The target is a helix-turn-helix domain-containing protein from Lactobacillaceae.

Target sequence: MSKEYLTFKEAMSYMGFTTYDSLRKTIKQGLPVIKFGNSKRISKTAIDEFMQAHTVQAHPSKAVVNHD

Starting binder sequence: MLSKKSIKKFFRKTIKISNFARKKLSKKTMIKILRKLLKITSKFIKKNLPNIPSDLVPSFKEVEEFDDEEVELSMESYEKLMRDFINN

Every structure and every change in binding described here is a computed prediction, not a measurement.

## Variant 1: E70D+L73M

With E70D+L73M, the model finds the binder less likely to bind than the starting design, which remains the current lead. Both positions are in binder helix 4. E70 lies against target F8, Y20 and K40, hydrogen bonding to Y20 and forming a salt bridge with K40, while L73 rests on target F8, M12 and Y20. Though conservative, the mutations leave no reliably placed complex. A shorter acid may fall short of its partners, or methionine may fit less snugly; the pair cannot tell us which.

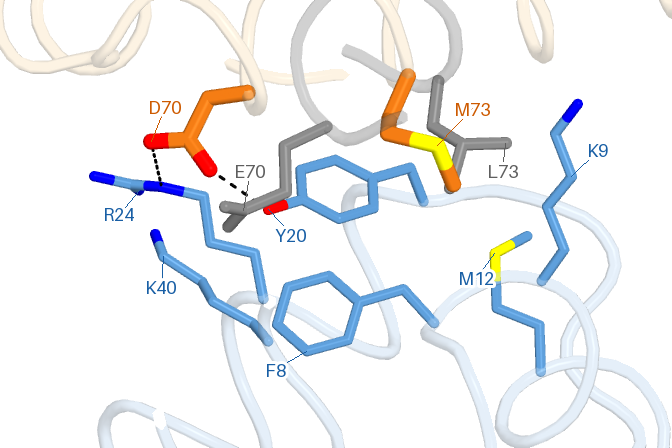
E70D+L73M, with old side chains in gray, new ones in orange and target residues, including F8, M12, Y20 and K40, in blue. The close-ups each come from a single predicted structure, whose polar contacts are dashed; the text counts only contacts that most of the models share.

## Variant 2: E70R

E70R alone also makes binding less likely in the model. The binder has no dependable position on the target, so the reason is an inference: arginine puts a positive charge beside target K40, where glutamate supplies a negative one, and cannot accept a hydrogen bond from target Y20.

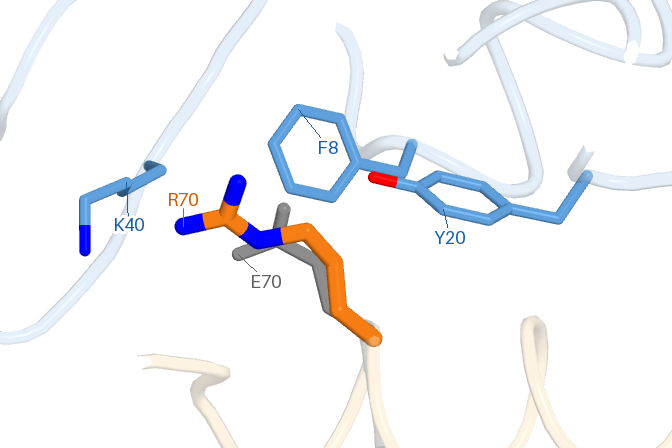
E70R beside target F8, Y20 and K40.

## Variant 3: K80Q

K80Q leaves the predicted likelihood of binding about the same and is not kept. This helix 4 lysine only grazes target T19, and glutamine makes no lasting contact, so there seems to be little to lose here.

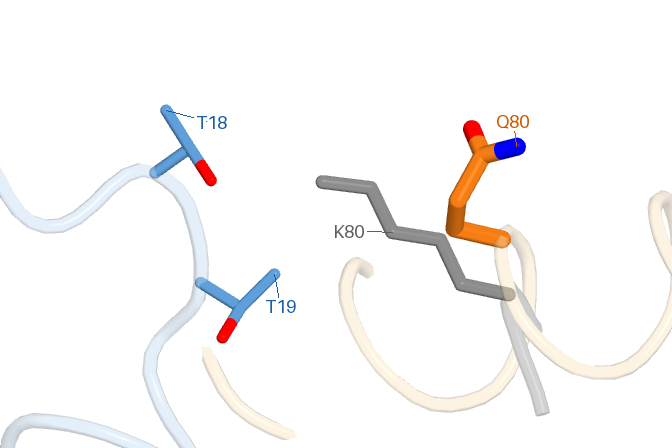
K80Q near target T18 and T19.

## Variant 4: E70K

The E70K variant is far less likely to bind, by the model, and yields no trustworthy complex. As with arginine, charge reversal probably turns attraction to target K40 into repulsion. The contacts do not explain why lysine fares worse than arginine.

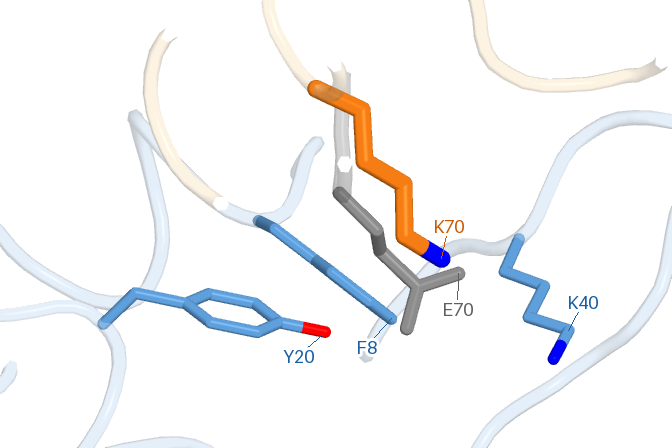
E70K with target F8, Y20 and K40.

## Variant 5: E70D+K80R

For E70D+K80R, the modelled chance of binding falls sharply, and no convincing arrangement emerges. Binder K80 is peripheral and tolerates glutamine, so suspicion falls on D70, which keeps the charge but has one methylene less with which to reach target Y20 and K40. Neither mutation is tested alone, however, and R80 may contribute.

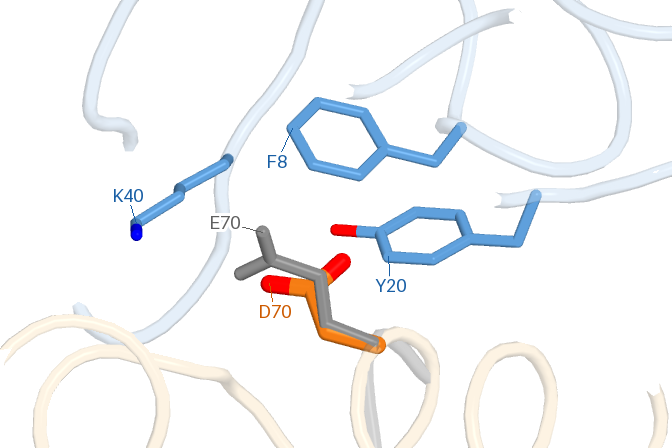
E70D among target F8, Y20 and K40.

## Variant 6: E70S

E70S is predicted to be less likely to bind than the current lead, still the starting design, and its placement is uncertain. Serine introduces no positive charge, so repulsion cannot be the whole story at this position. The site appears to want both glutamate's charge and its length, which lets it lie along target F8 and Y20 while reaching K40.

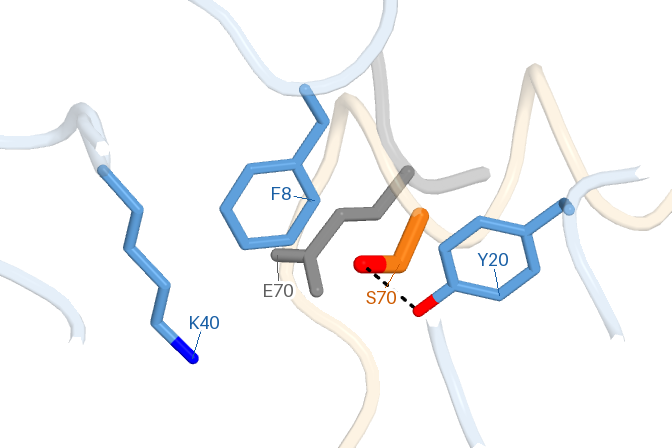
E70S and the target's F8, Y20 and K40.

## Variant 7: D55S+L56R

D55S+L56R, in the loop before binder helix 3, makes the design more likely to bind, by the model. S55 keeps the backbone hydrogen bond to target R24 but gives up the aspartate's packing and salt bridge with target K25. Where L56 simply leans on target D21, R56 both touches it and forms a salt bridge. Binder F66 also settles against target Y20.

Giving an acidic target residue a positive partner in place of a hydrocarbon is a plausible source of the gain, though the mutations are not separated. Both are carried forward in what is now the current lead.

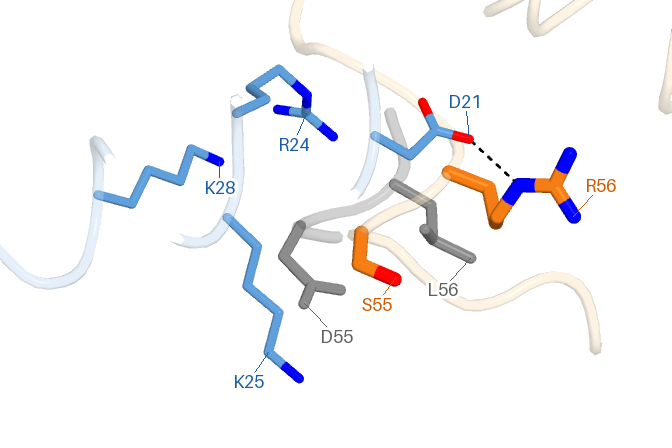
D55S+L56R with target D21, R24, K25 and K28.

## Variant 8: S54P+L73G

Adding S54P+L73G makes predicted binding much less likely, with no well-defined complex. In the current lead, loop residue S54 hydrogen bonds through its backbone to target R24, and proline could distort that geometry. Glycine at binder position 73 removes the side chain covering target F8, M12 and Y20, and tends to destabilize a helix. Either could account for the loss.

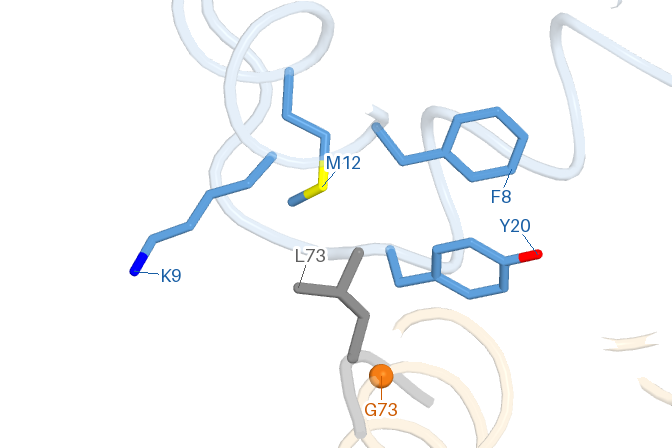
L73G opposite target F8, K9, M12 and Y20.

## Variant 9: E76Q

E76Q is about as likely to bind as the current lead, according to the model, and is not retained. Neither glutamate nor glutamine at this helix 4 position holds a contact with the target, which fits the charge being dispensable.

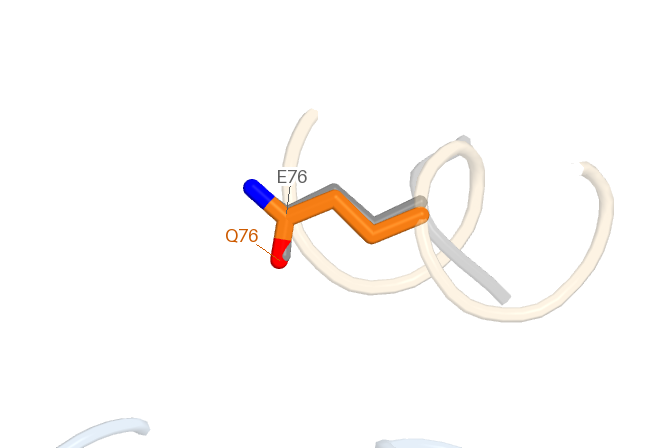
E76Q, with no target residue close enough to be drawn.

## Variant 10: S55A

With S55A, the computed likelihood of binding is essentially unchanged. The hydrogen bond to target R24 comes from the binder's backbone, so alanine makes it too, and the serine hydroxyl appears unnecessary. The current lead keeps S55.

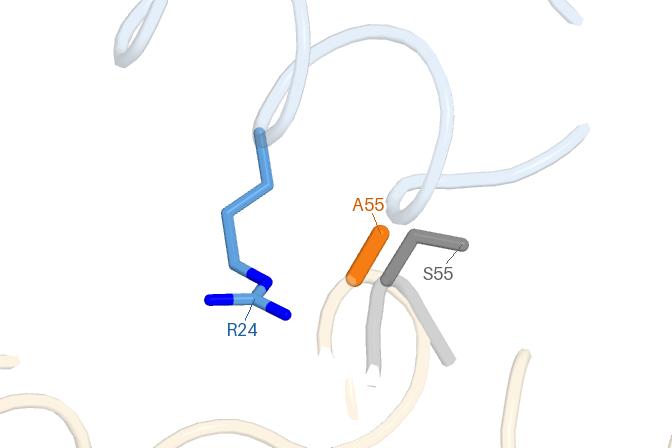
S55A next to target R24.

## Variant 11: K80Y

The model rates K80Y about as likely to bind as the current lead, so lysine stays. Tyrosine packs against target T19, where lysine only brushes T18 and T19, but the backbone hydrogen bond from binder S54 to target R24 disappears. These changes may cancel, or both may matter little.

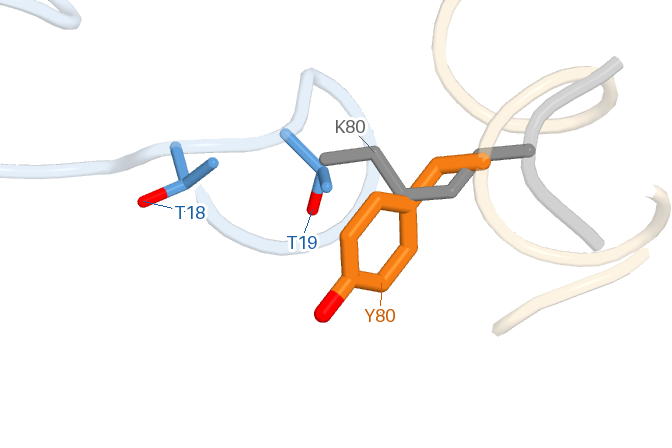
K80Y alongside target T18 and T19.

## Variant 12: P58G+S77V

P58G+S77V comes out less likely to bind in the prediction. The binder's loop proline rests against target R24, which glycine hardly reaches. In helix 4, valine trades the hydrogen bond between S77 and the backbone of target Y20 for packing against Y20 and D21.

The effects spread: binder F66 and E70 stop packing against target Y20, and binder L73 loses target F8 while picking up K9. This suggests a less favorable seating on the target's aromatic residues, though either mutation could be responsible.

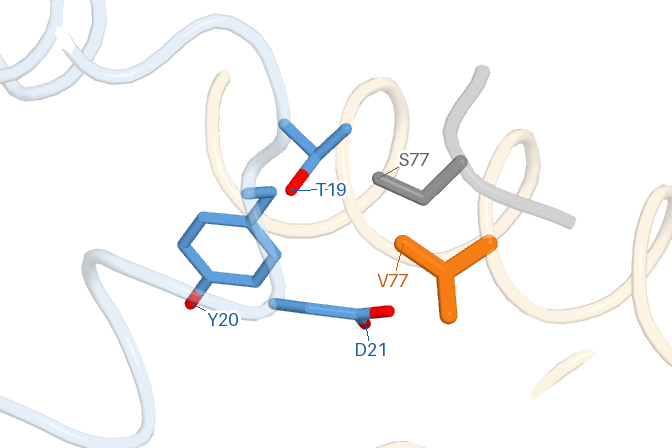
S77V with target T19, Y20 and D21.

## Variant 13: V57E+E69M

After V57E+E69M, binding is far less likely by the model, which cannot settle on a complex. E69, in binder helix 4, touches target T7 and F8 and hydrogen bonds to the backbone of F8 and K9. A carboxylate suits exposed backbone NH groups, and methionine is a poor substitute. The binder's loop residue V57 only skims target R24, making E69M the likelier cause, but the new charge at position 57 cannot be excluded.

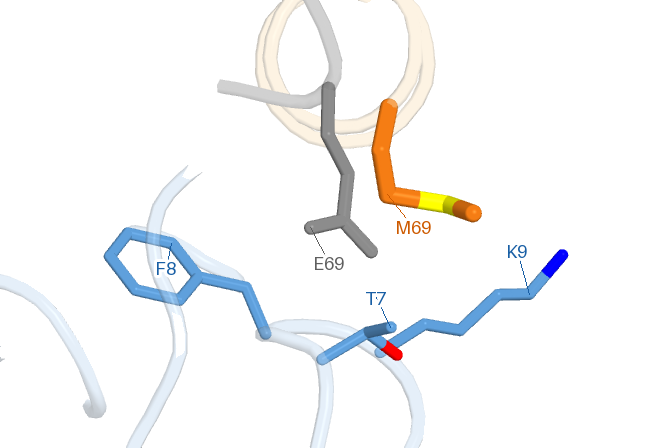
E69M near target T7, F8 and K9.

## Variant 14: S54W+S74W

S54W+S74W greatly lowers the predicted likelihood of binding and leaves no reliable structure of the complex. S74, in binder helix 4, sits directly against target Y20, where tryptophan probably has too little room. Bulk at binder position 54 could also disturb the loop's approach to target R24, so the blame may be shared.

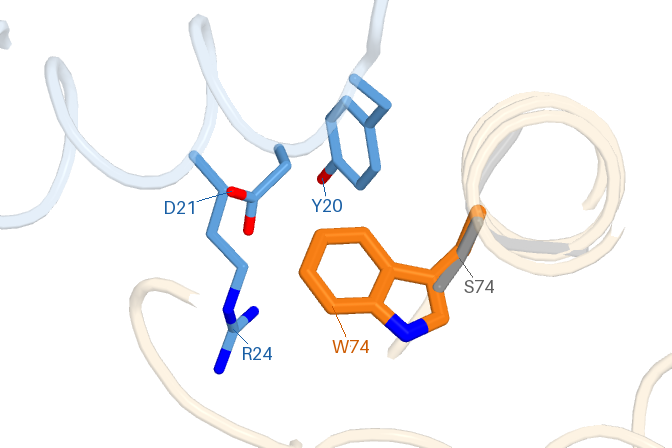
S74W beside target Y20, D21 and R24.

## Variant 15: D67E+S74D

By the model, D67E+S74D is much less likely to bind, and its position on the target is unresolved. D67, in the loop before binder helix 4, lies against target K40 and hydrogen bonds to its backbone; a longer side chain might spoil that fit. D74 would press a charge against the ring of target Y20, probably at a cost in lost hydration. The two effects cannot be disentangled.

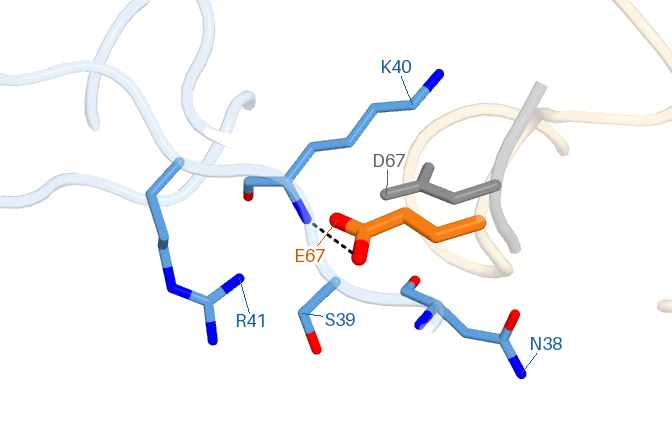
D67E with target N38, S39, K40 and R41.

## Variant 16: L73M+S77Y

Combining L73M+S77Y makes the binder far less likely to bind in the model, again without a credible complex. Tyrosine is probably too large to reproduce serine's close approach to the backbone of target Y20, and flexible methionine may cover target F8, M12 and Y20 less well than leucine. Both variants containing L73M lose ground, but each carries another suspect mutation.

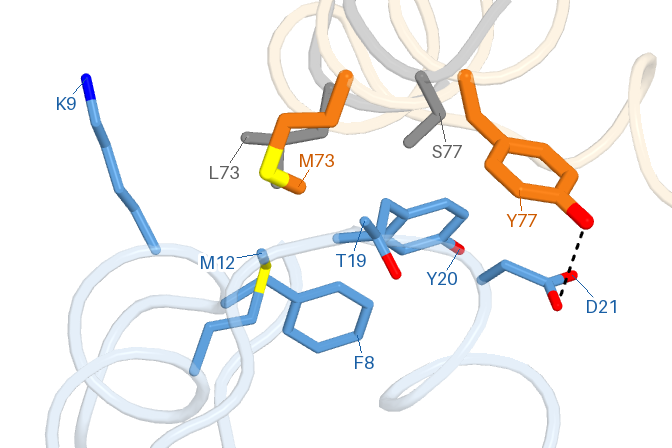
L73M+S77Y facing target residues that include F8, M12, Y20 and D21.

## Variant 17: D67S

D67S on its own is more likely to bind than the current lead, by the model, and is kept. Serine stays against target K40 but loses the hydrogen bond to its backbone, while neighboring binder F66 gains contact with target R24. The smaller, neutral residue may let the loop seat that phenylalanine better. This is an inference, as the contacts alone do not show why the exchange pays.

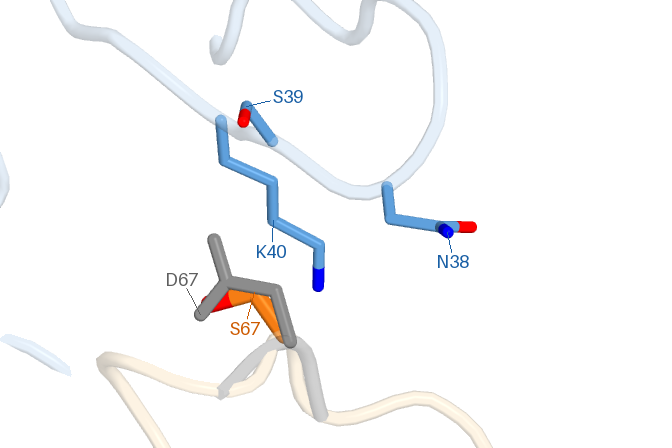
D67S by target N38, S39 and K40.

## The final design and what the target wants

The best design overall is D55S+L56R+D67S, which the model finds far more likely to bind than the starting design, with a confidently predicted interface.

Final binder sequence: MLSKKSIKKFFRKTIKISNFARKKLSKKTMIKILRKLLKITSKFIKKNLPNIPSSRVPSFKEVEEFSDEEVELSMESYEKLMRDFINN

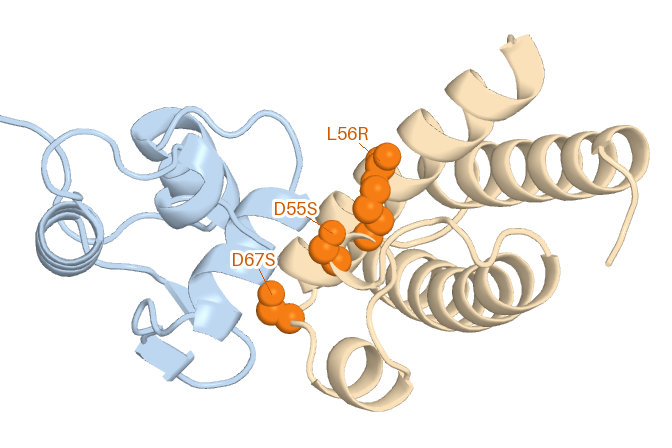
The whole final complex, with the target in pale blue, the binder in pale orange and side chains that differ from the start as orange spheres.

The predictions favor keeping binder helix 4 closely fitted to target F8, M12, Y20 and K40. The clearest requirement is glutamate at binder position 70: serine, arginine and lysine each do worse alone, as do both pairs containing aspartate. Evidence for its neighbors comes only from paired mutations. It points to E69 for the backbone of target F8 and K9, hydrophobic L73 for the patch formed by target F8, M12 and Y20, and small serines at 74 and 77 against target Y20. Bulky residues at 74 or 77, an acid at 74 and glycine at 73 all appear in variants predicted to be much less likely to bind.

The predicted gains come from the binder's loops. The model favors serine over aspartate at 67, and arginine at 56 opposite target D21 together with a small residue at 55, whose backbone meets target R24. Binder F66 then lies on target Y20 and R24, and P58, also against R24, looks worth keeping. Binder E62 forms salt bridges with target R24 and K28, and binder E65 makes a backbone hydrogen bond to target K40, although neither is tested by mutation. Binder positions 76 and 80 lie outside the core of the interface, and the single mutations tried there make little predicted difference.